Designing a nanobody against a beta helix protein from Algibacter lectus

The target is a right handed beta helix domain-containing protein from Algibacter lectus, shown as what may be a single domain: MGGVHIKGTKNLLVKDCLFDENGTAGQEGFAHNMYLRRVYGAEVRDSRFLNSTSANGINISYSEDIKIYNCEMSGNYFRGVRAANTDGYLVYDCIVQNNGNVGDFS

The starting nanobody, numbered sequentially along its chain like the target: QVQLVESGGGLVQAGGSLRLSCVVSGSTFSSSQLGWYRQAPGKQRELVAAIFSNGAAVYVDSVKGRFTISKDNAKKTVYLQMNSLKPEDTADYFCNLMDPKDPDNEVWGQGTQVTVSS

Here is the predicted structure of the unmutated complex.
């Protein structure tokens, strides 16, 4: 069970969604609840990202101006939110708990 | 080369139904994640629904109980059944395909317009 991967767009909105996955063996490192890549401007809000069994709640790479707020990222295998090569991302007013059942991948 | 072609949009009265289709060529469809997004002029591109390789689905709350995403692996087609349509559902609808193991696959369709009149 994989999450939603979104790439190569701008002015993205994700709101009022529930992502709750128990993962599928063999998708280690790629089964995030959400993955944003080359996204230029996004608002992720009022949503829950729960129980990724092989990756992060939200993974972000090569992106700009990502705002994540009023969200919950809980019980995910690695991090609640991970970002790399990304400028201007903010995470605020979120519940981030019980993530990282396996080693740190920051 | 992967291509996505949406169809099934149109003008419909409030309370009506439409079924959107997105035909995919050039990819391993069954292992991919598919999604439907919508964008009205001057608005953000909003996630509406997504279906995972195992058939599980996610919906934005405003469409739960009204919209159903589904797929047919043999036809390499993802569908969005839209029932009880409201004027606020008016938008261009885009499909998107992602293979989680191919990070360079950036495939968006060209969109199909849905207009819901009151």
């Amino acid at each position: 069970m994989g999450g939603v991967h979104i790439k190569g767009t701008k002015n993205l909105l994700v709101k009022d969604c529930l992502f709750d996955e128990n993962g599928t063996a063999g998708q280690e490192g790629f089964a995030h609840n959400m993955y944003l890549r080359r996204v230029y401007g996004a608002e992720v809000r009022d949503s829950r990202f729960l129980n990724s069994t092989s990756a992060n709640g939200i993974n972000i790479s090569y992106s700009e101006d990502i705002k994540i707020y009023n969200c919950e990222m809980s019980g995910n295998y690695f991090r609640g939110v991970r970002a790399a090569n990304t400028d201007g991302y903010l995470v605020y007013d979120c519940i981030v708990q019980n993530n990282g059942n396996v080693g740190d991948f920051s | 080369q992967v291509q996505l072609v949406e169809s099934g949009g149109g003008l419909v009265q409030a309370g009506g139904s439409l079924r959107l289709s997105c035909v995919v060529s050039g990819s391993t469809f069954s292992s991919s994640q598919l999604g439907w997004y919508r964008q009205a002029p001057g608005k953000q591109r909003e996630l509406v629904a997504a279906i995972f390789s195992n058939g599980a689905a996610v919906y934005v709350d405003s469409v739960k109980g009204r919209f159903t995403i589904s797929k047919d692996n043999a036809k390499k087609t993802v569908y969005l059944q839209m029932n009880s349509l409201k004027p606020e559902d008016t938008a261009d609808y885009f499909c998107n395909l992602m293979d989680p193991k191919d990070p360079d696959n950036e495939v968006w369709g060209q969109g199909t317009q849905v207009t819901v009149s009151s």

All structures and binding effects here are computed, not measured.

The first mutant carries N to V at position 54, P to T at 100 and E to Q at 106, and is predicted to weaken binding. In the starting design, binder E106 in CDR3 forms a salt bridge with target R38, while the other two positions make no lasting contact. Neutral glutamine may give up that attraction, but the mutant cannot be placed reliably on the target, and no single substitution can be blamed.

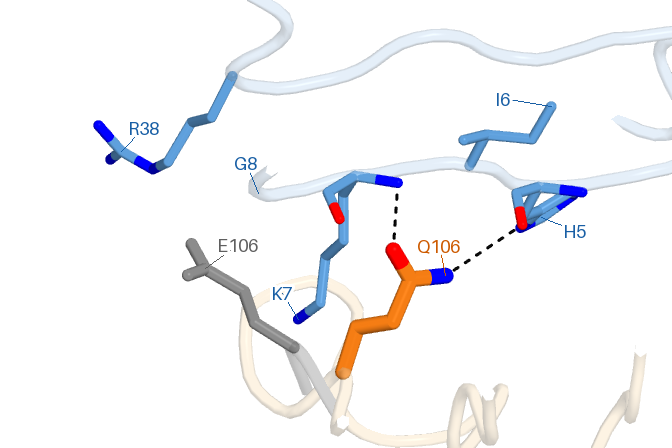
E to Q at binder position 106 is shown near target K7, G8 and R38, with the old side chain gray, the new one orange and target residues blue. Throughout, dashed lines are the polar contacts of just the one model drawn; some don't hold up in repeat predictions, and the text doesn't count them.

Introduce D to Q at position 104 and E to Q at 106, and what you get is a predicted decline in binding. These CDR3 acids originally pair with target R37 and R38, respectively. The mutant has no dependable docked structure, but a reasonable inference is that the arginines need negative charge opposite them.

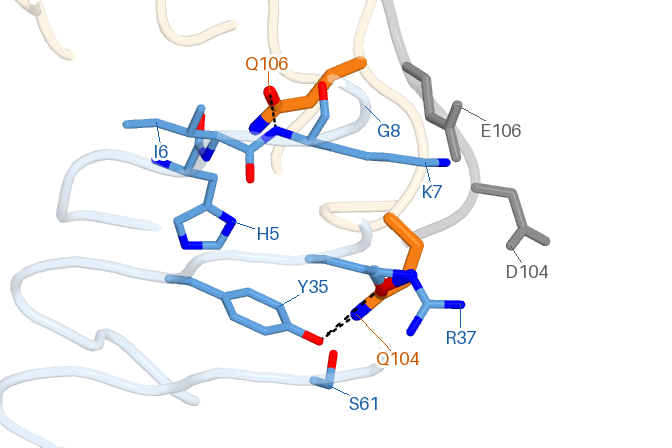
The glutamines at binder positions 104 and 106 are shown with target residues including K7, Y35 and R37.

With D to Y at position 99, the nanobody is likely a poorer binder than the best design so far, still the starting one. Binder D99 in CDR3 has no stable contact to lose, and the mutant's placement is uncertain, so contacts do not explain the result.

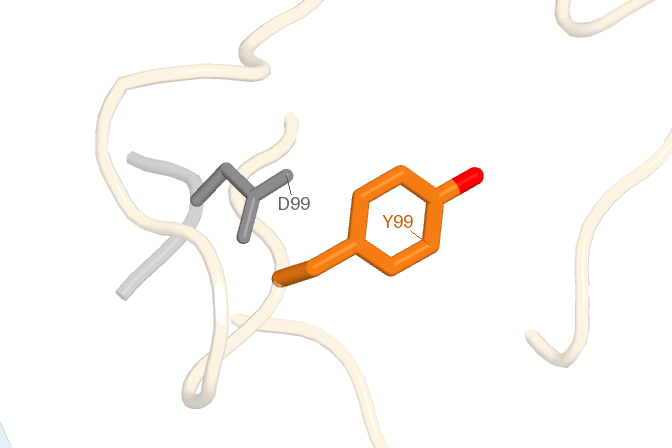
D to Y at binder position 99 is shown, with no target residue close enough to draw.

Carrying N to W at position 54, A to I at 56 and D to E at 104, the binder is expected to attach less firmly. Of the original residues, only D104 holds the target, through R37. Glutamate keeps the charge but lengthens the side chain, while the other substitutions add bulk to CDR2. Without a trustworthy model of the complex, these effects cannot be separated.

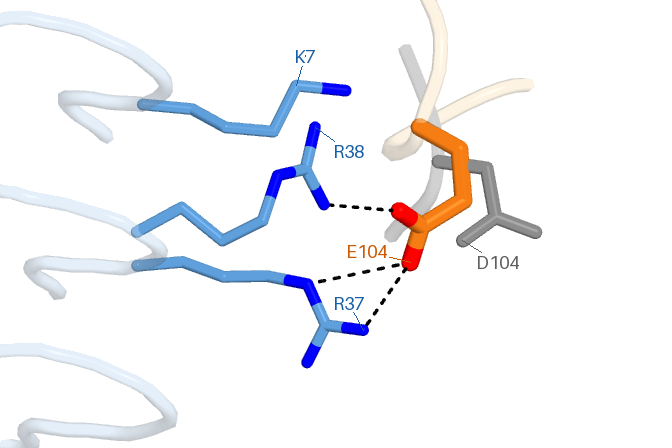
D to E at binder position 104 is shown near target K7, R37 and R38.

Together, M to K at position 98, D to Y at 99 and K to D at 101 greatly weaken predicted binding. Binder M98 lies against target H5 and K7, whereas the other two CDR3 residues have no regular partner. A lysine at 98 could repel target K7, but this is conjecture, since no convincing binding arrangement emerges.

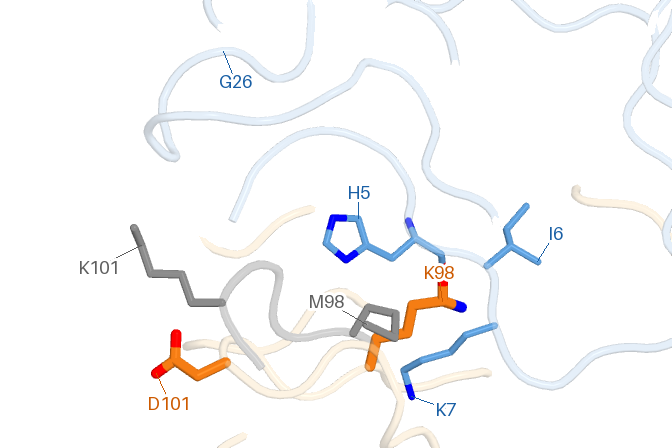
M to K at binder position 98 and K to D at 101 are shown with target H5, I6, K7 and G26.

Make F to Y at position 52 and P to L at 100, and the predicted result is improved binding. In CDR2, Y52 keeps the phenylalanine's contacts with target G3 and V4 and also reaches target F30. Tyrosine preserves the flat ring while adding a hydroxyl that can hydrogen bond. In CDR3, L100 only grazes target M1 and H5. This mutant becomes the best design so far.

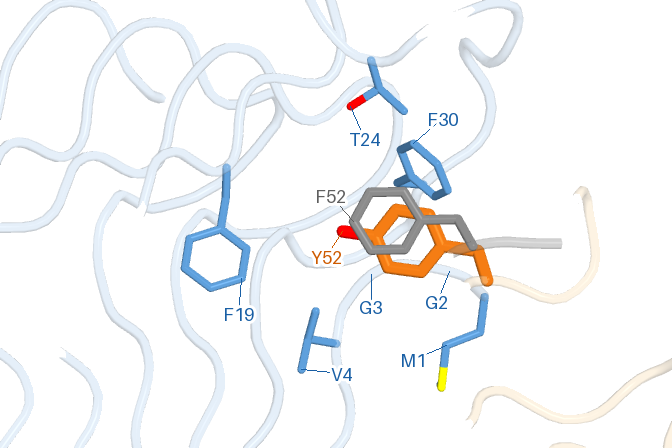
F to Y at binder position 52 is shown with target residues including G3, V4, F19 and F30.

N to L at position 54 likely gives a far poorer binder than the best design so far. In that design, N54 of CDR2 rests against target Q27 and hydrogen bonds to it. Leucine is similar in size but its side chain cannot make that bond, which may be why the mutant finds no well-defined position on the target. Asparagine stays.

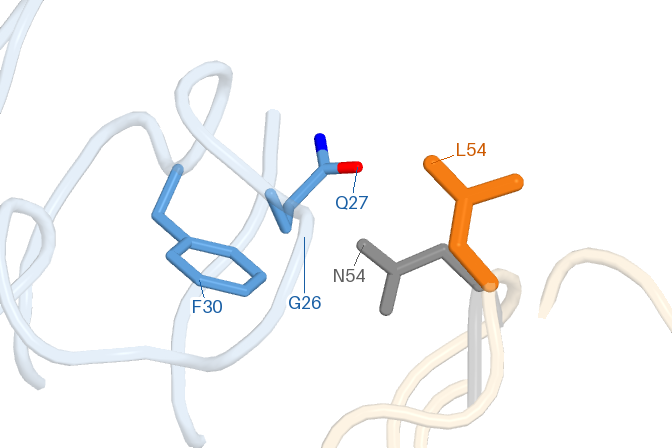
N to L at binder position 54 is laid onto the earlier design's pose, near target G26, Q27 and F30.

With V to W at position 58, the binder is modelled to hold the target less firmly. Binder V58 in CDR2 touches target F19, and tryptophan adds contact with target C17 and a hydrogen bond to the backbone of L18. Elsewhere, however, binder Q33 loses its bond to the backbone of target H5, A50 leaves target V4, and Y52 shifts from target F30 toward M1 and G2. The large ring seems to gain locally while unsettling its neighbors.

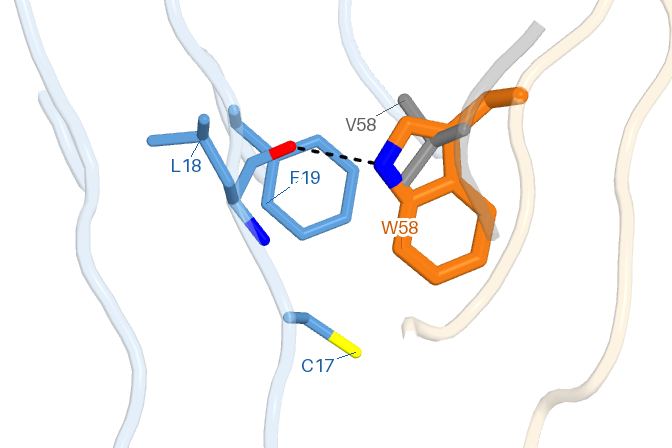
V to W at binder position 58 is shown against target C17, L18 and F19.

Combining V to A at position 58, Y to M at 59 and D to S at 104 sharply weakens computed binding. Before the change, binder V58 meets target F19, Y59 brushes target D16 and C17, and D104 pairs with target R37. Less nonpolar surface and a lost charge could both matter, though the mutant's docking is too uncertain to tell.

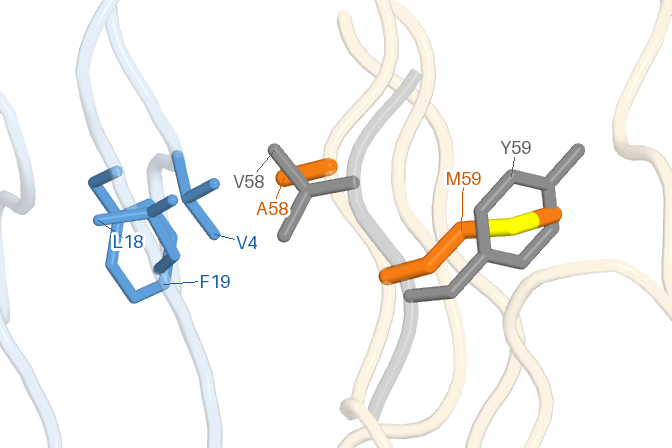
V to A at binder position 58 and Y to M at 59 are shown near target V4, L18 and F19.

Introduce L to P at position 100, and you get a predicted improvement in binding. Where leucine only skims target M1 and H5, the restored proline sits against target F30, although binder Y52 loses contact with that residue and with target V4. Proline may also help by stiffening CDR3. This is now the best design so far. It differs from the start only by Y52, so the earlier gain can be credited to the tyrosine.

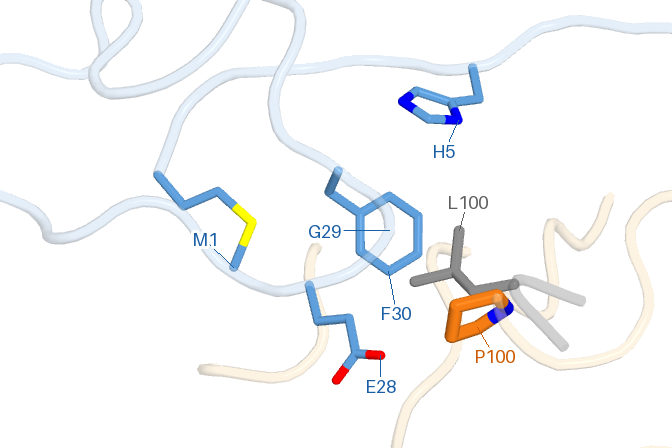
L to P at binder position 100 is shown with target residues including M1, H5 and F30.

With G to N at position 55, Y to I at 59 and M to V at 98, the nanobody is likely a better binder than the best design so far. Neither N55 nor I59 in CDR2 makes a persistent contact. Binder V98 keeps methionine's contacts with target H5 and K7 but no longer reaches F30. Nearby, binder D104 gains salt bridges with target R37 and R38, suggesting that CDR3 is better seated. No one substitution can claim the gain, and all three are carried forward.

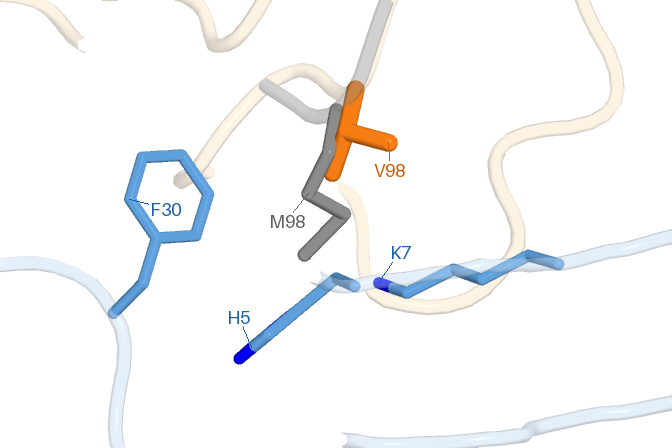
M to V at binder position 98 is shown near target H5, K7 and F30.

Carrying N to K at position 105, the binder is expected to attach about as firmly as before. Both side chains make only glancing contact with target R38, which probably explains why a positive charge is tolerated at this CDR3 position. The substitution is not kept.

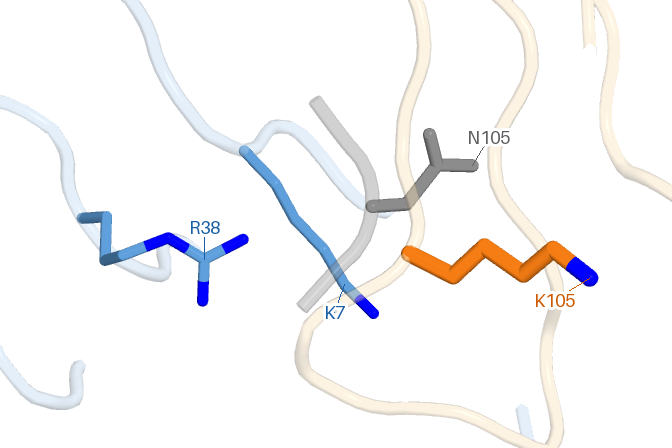
N to K at binder position 105 is shown near target K7 and R38.

The set of S to L at position 32, A to N at 57 and E to R at 106 severely weakens predicted binding. Binder L32 in CDR1 and N57 in CDR2 hold nothing on the target. Binder R106 lies against target K7 and G8, but it replaces the salt bridge to target R38 with neighboring positive charges. Framework R45 also loses its hydrogen bond to target T9. Charge reversal is the likeliest cause, though it is not tested alone.

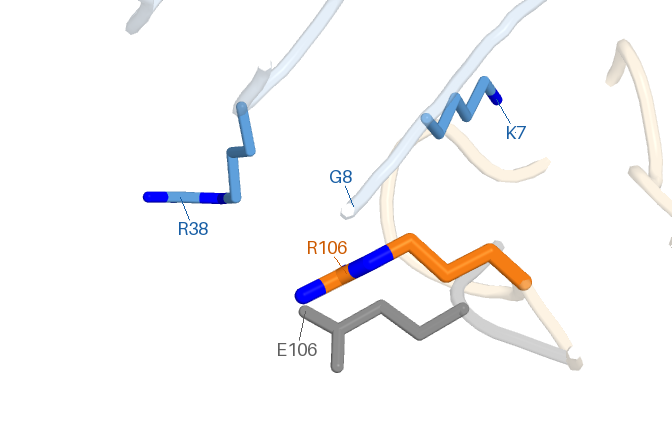
E to R at binder position 106 is shown with target K7, G8 and R38.

Introduce P to D at position 103 and D to H at 104, and predicted binding shows no real shift. Binder P103 bonds to target K7 and R37 only through backbone, whereas D103 forms salt bridges with both. Meanwhile H104 gives up the aspartate's salt bridges to target R37 and R38. Gain and loss appear to cancel as the charge moves along the loop. The best design so far is unchanged.

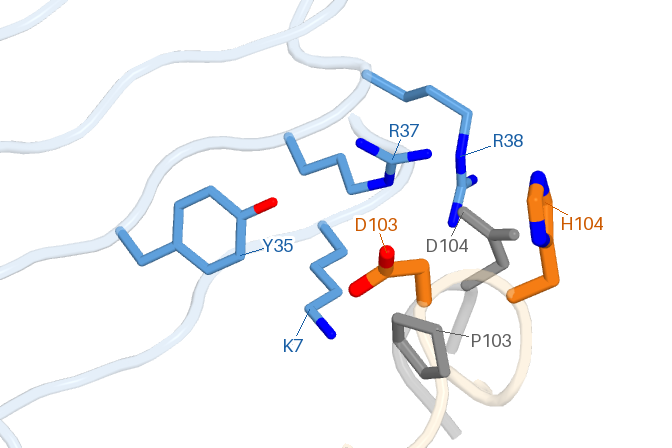
P to D at binder position 103 and D to H at 104 are shown with target K7, Y35, R37 and R38.

Q to Y at position 33, N to T at 54 and P to D at 103 likely make a better binder than the best design so far. In CDR1, Y33 trades glutamine's contacts with target V4 and F30 for M1, G3 and H5, and still hydrogen bonds to H5. Binder D103 again pairs with target K7 and R37, this time with D104 retained. Binder T54 has only a faint contact, as N54 does by this stage, while Y52 gains a backbone hydrogen bond with target G3 and contact with F19. The new ring and added charge are both plausible contributors, and all three substitutions are kept.

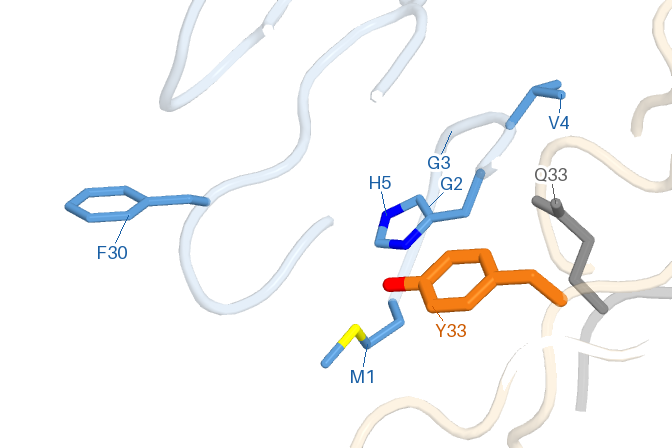
Q to Y at binder position 33 is shown with target residues including M1, G3, H5 and F30.

Bearing V to A at position 58, V to D at 98 and D to Y at 103, the binder is predicted to attach less firmly. Binder A58 still reaches target F19 but loses V4 and C17. Binder Y103 hydrogen bonds to target R37 but cannot replace the aspartate's salt bridges. Binder D98 gains a salt bridge with target K7 and a hydrogen bond to H5, yet Y33 loses its own bond to H5. The new polar contacts apparently do not cover the losses.

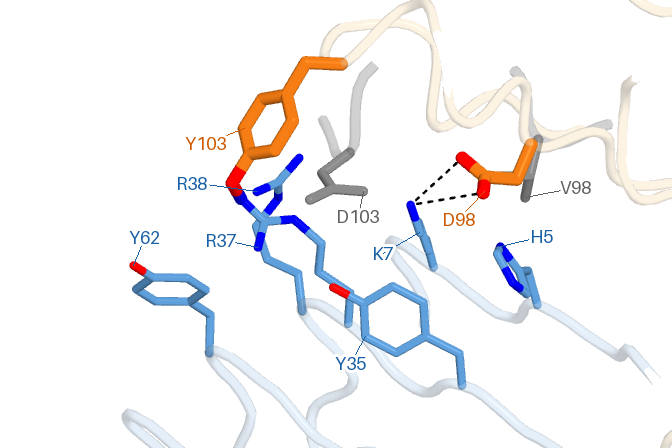
D to Y at binder position 103 and V to D at 98 are shown with target residues including H5, K7, R37 and R38.

A to W at position 50 greatly weakens modelled binding. Binder A50 in CDR2 fits against target V4, and tryptophan extends to target H5 as well. However, binder Y33 loses its hydrogen bond to target H5, and Y52 its backbone bond with target G3. The bulky ring probably crowds both tyrosines out of place.

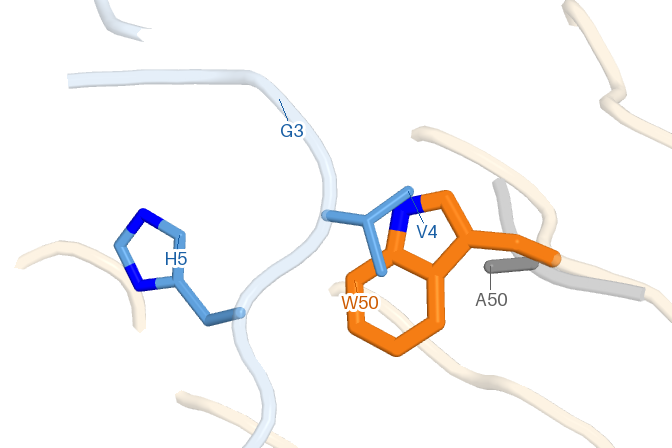
A to W at binder position 50 is shown against target G3, V4 and H5.

The best design overall carries Y33, Y52, T54, N55, I59, V98 and D103. It has a confidently modelled interface and is predicted to bind far better than the start: QVQLVESGGGLVQAGGSLRLSCVVSGSTFSSSYLGWYRQAPGKQRELVAAIYSTNAAVIVDSVKGRFTISKDNAKKTVYLQMNSLKPEDTADYFCNLVDPKDDDNEVWGQGTQVTVSS

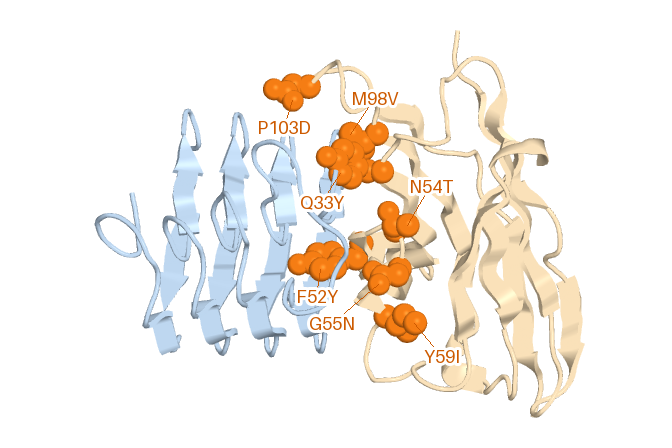
The whole final complex is shown with the target pale blue, the binder pale orange and side chains that differ from the start as orange spheres.

For this target, the predictions favor an acidic CDR3, with binder D103, D104 and E106 facing target K7, R37 and R38. They also favor tyrosines at binder positions 33 and 52, where rings that can pack and hydrogen bond meet target G3, H5 and F19. Compact nonpolar residues suit the positions around them: binder A50 against target V4, V58 against target V4, C17 and F19, and V98 against target H5 and K7. Proline is preferred to leucine at binder position 100.

The framework supplies the rest of the modelled interface. Binder R45, L47 and D61 make backbone hydrogen bonds with target N11, L13 and D16, while binder Y37 and W108 meet the target between I6 and L12. These positions are never varied, so their best side chains remain unknown.

The predictions argue against tryptophan at binder positions 50 and 58, leucine at 54 and tyrosine at 99. Less directly, they warn against removing or reversing the charges opposite the target's arginines. A new contact seems to help only when the contacts around it hold up.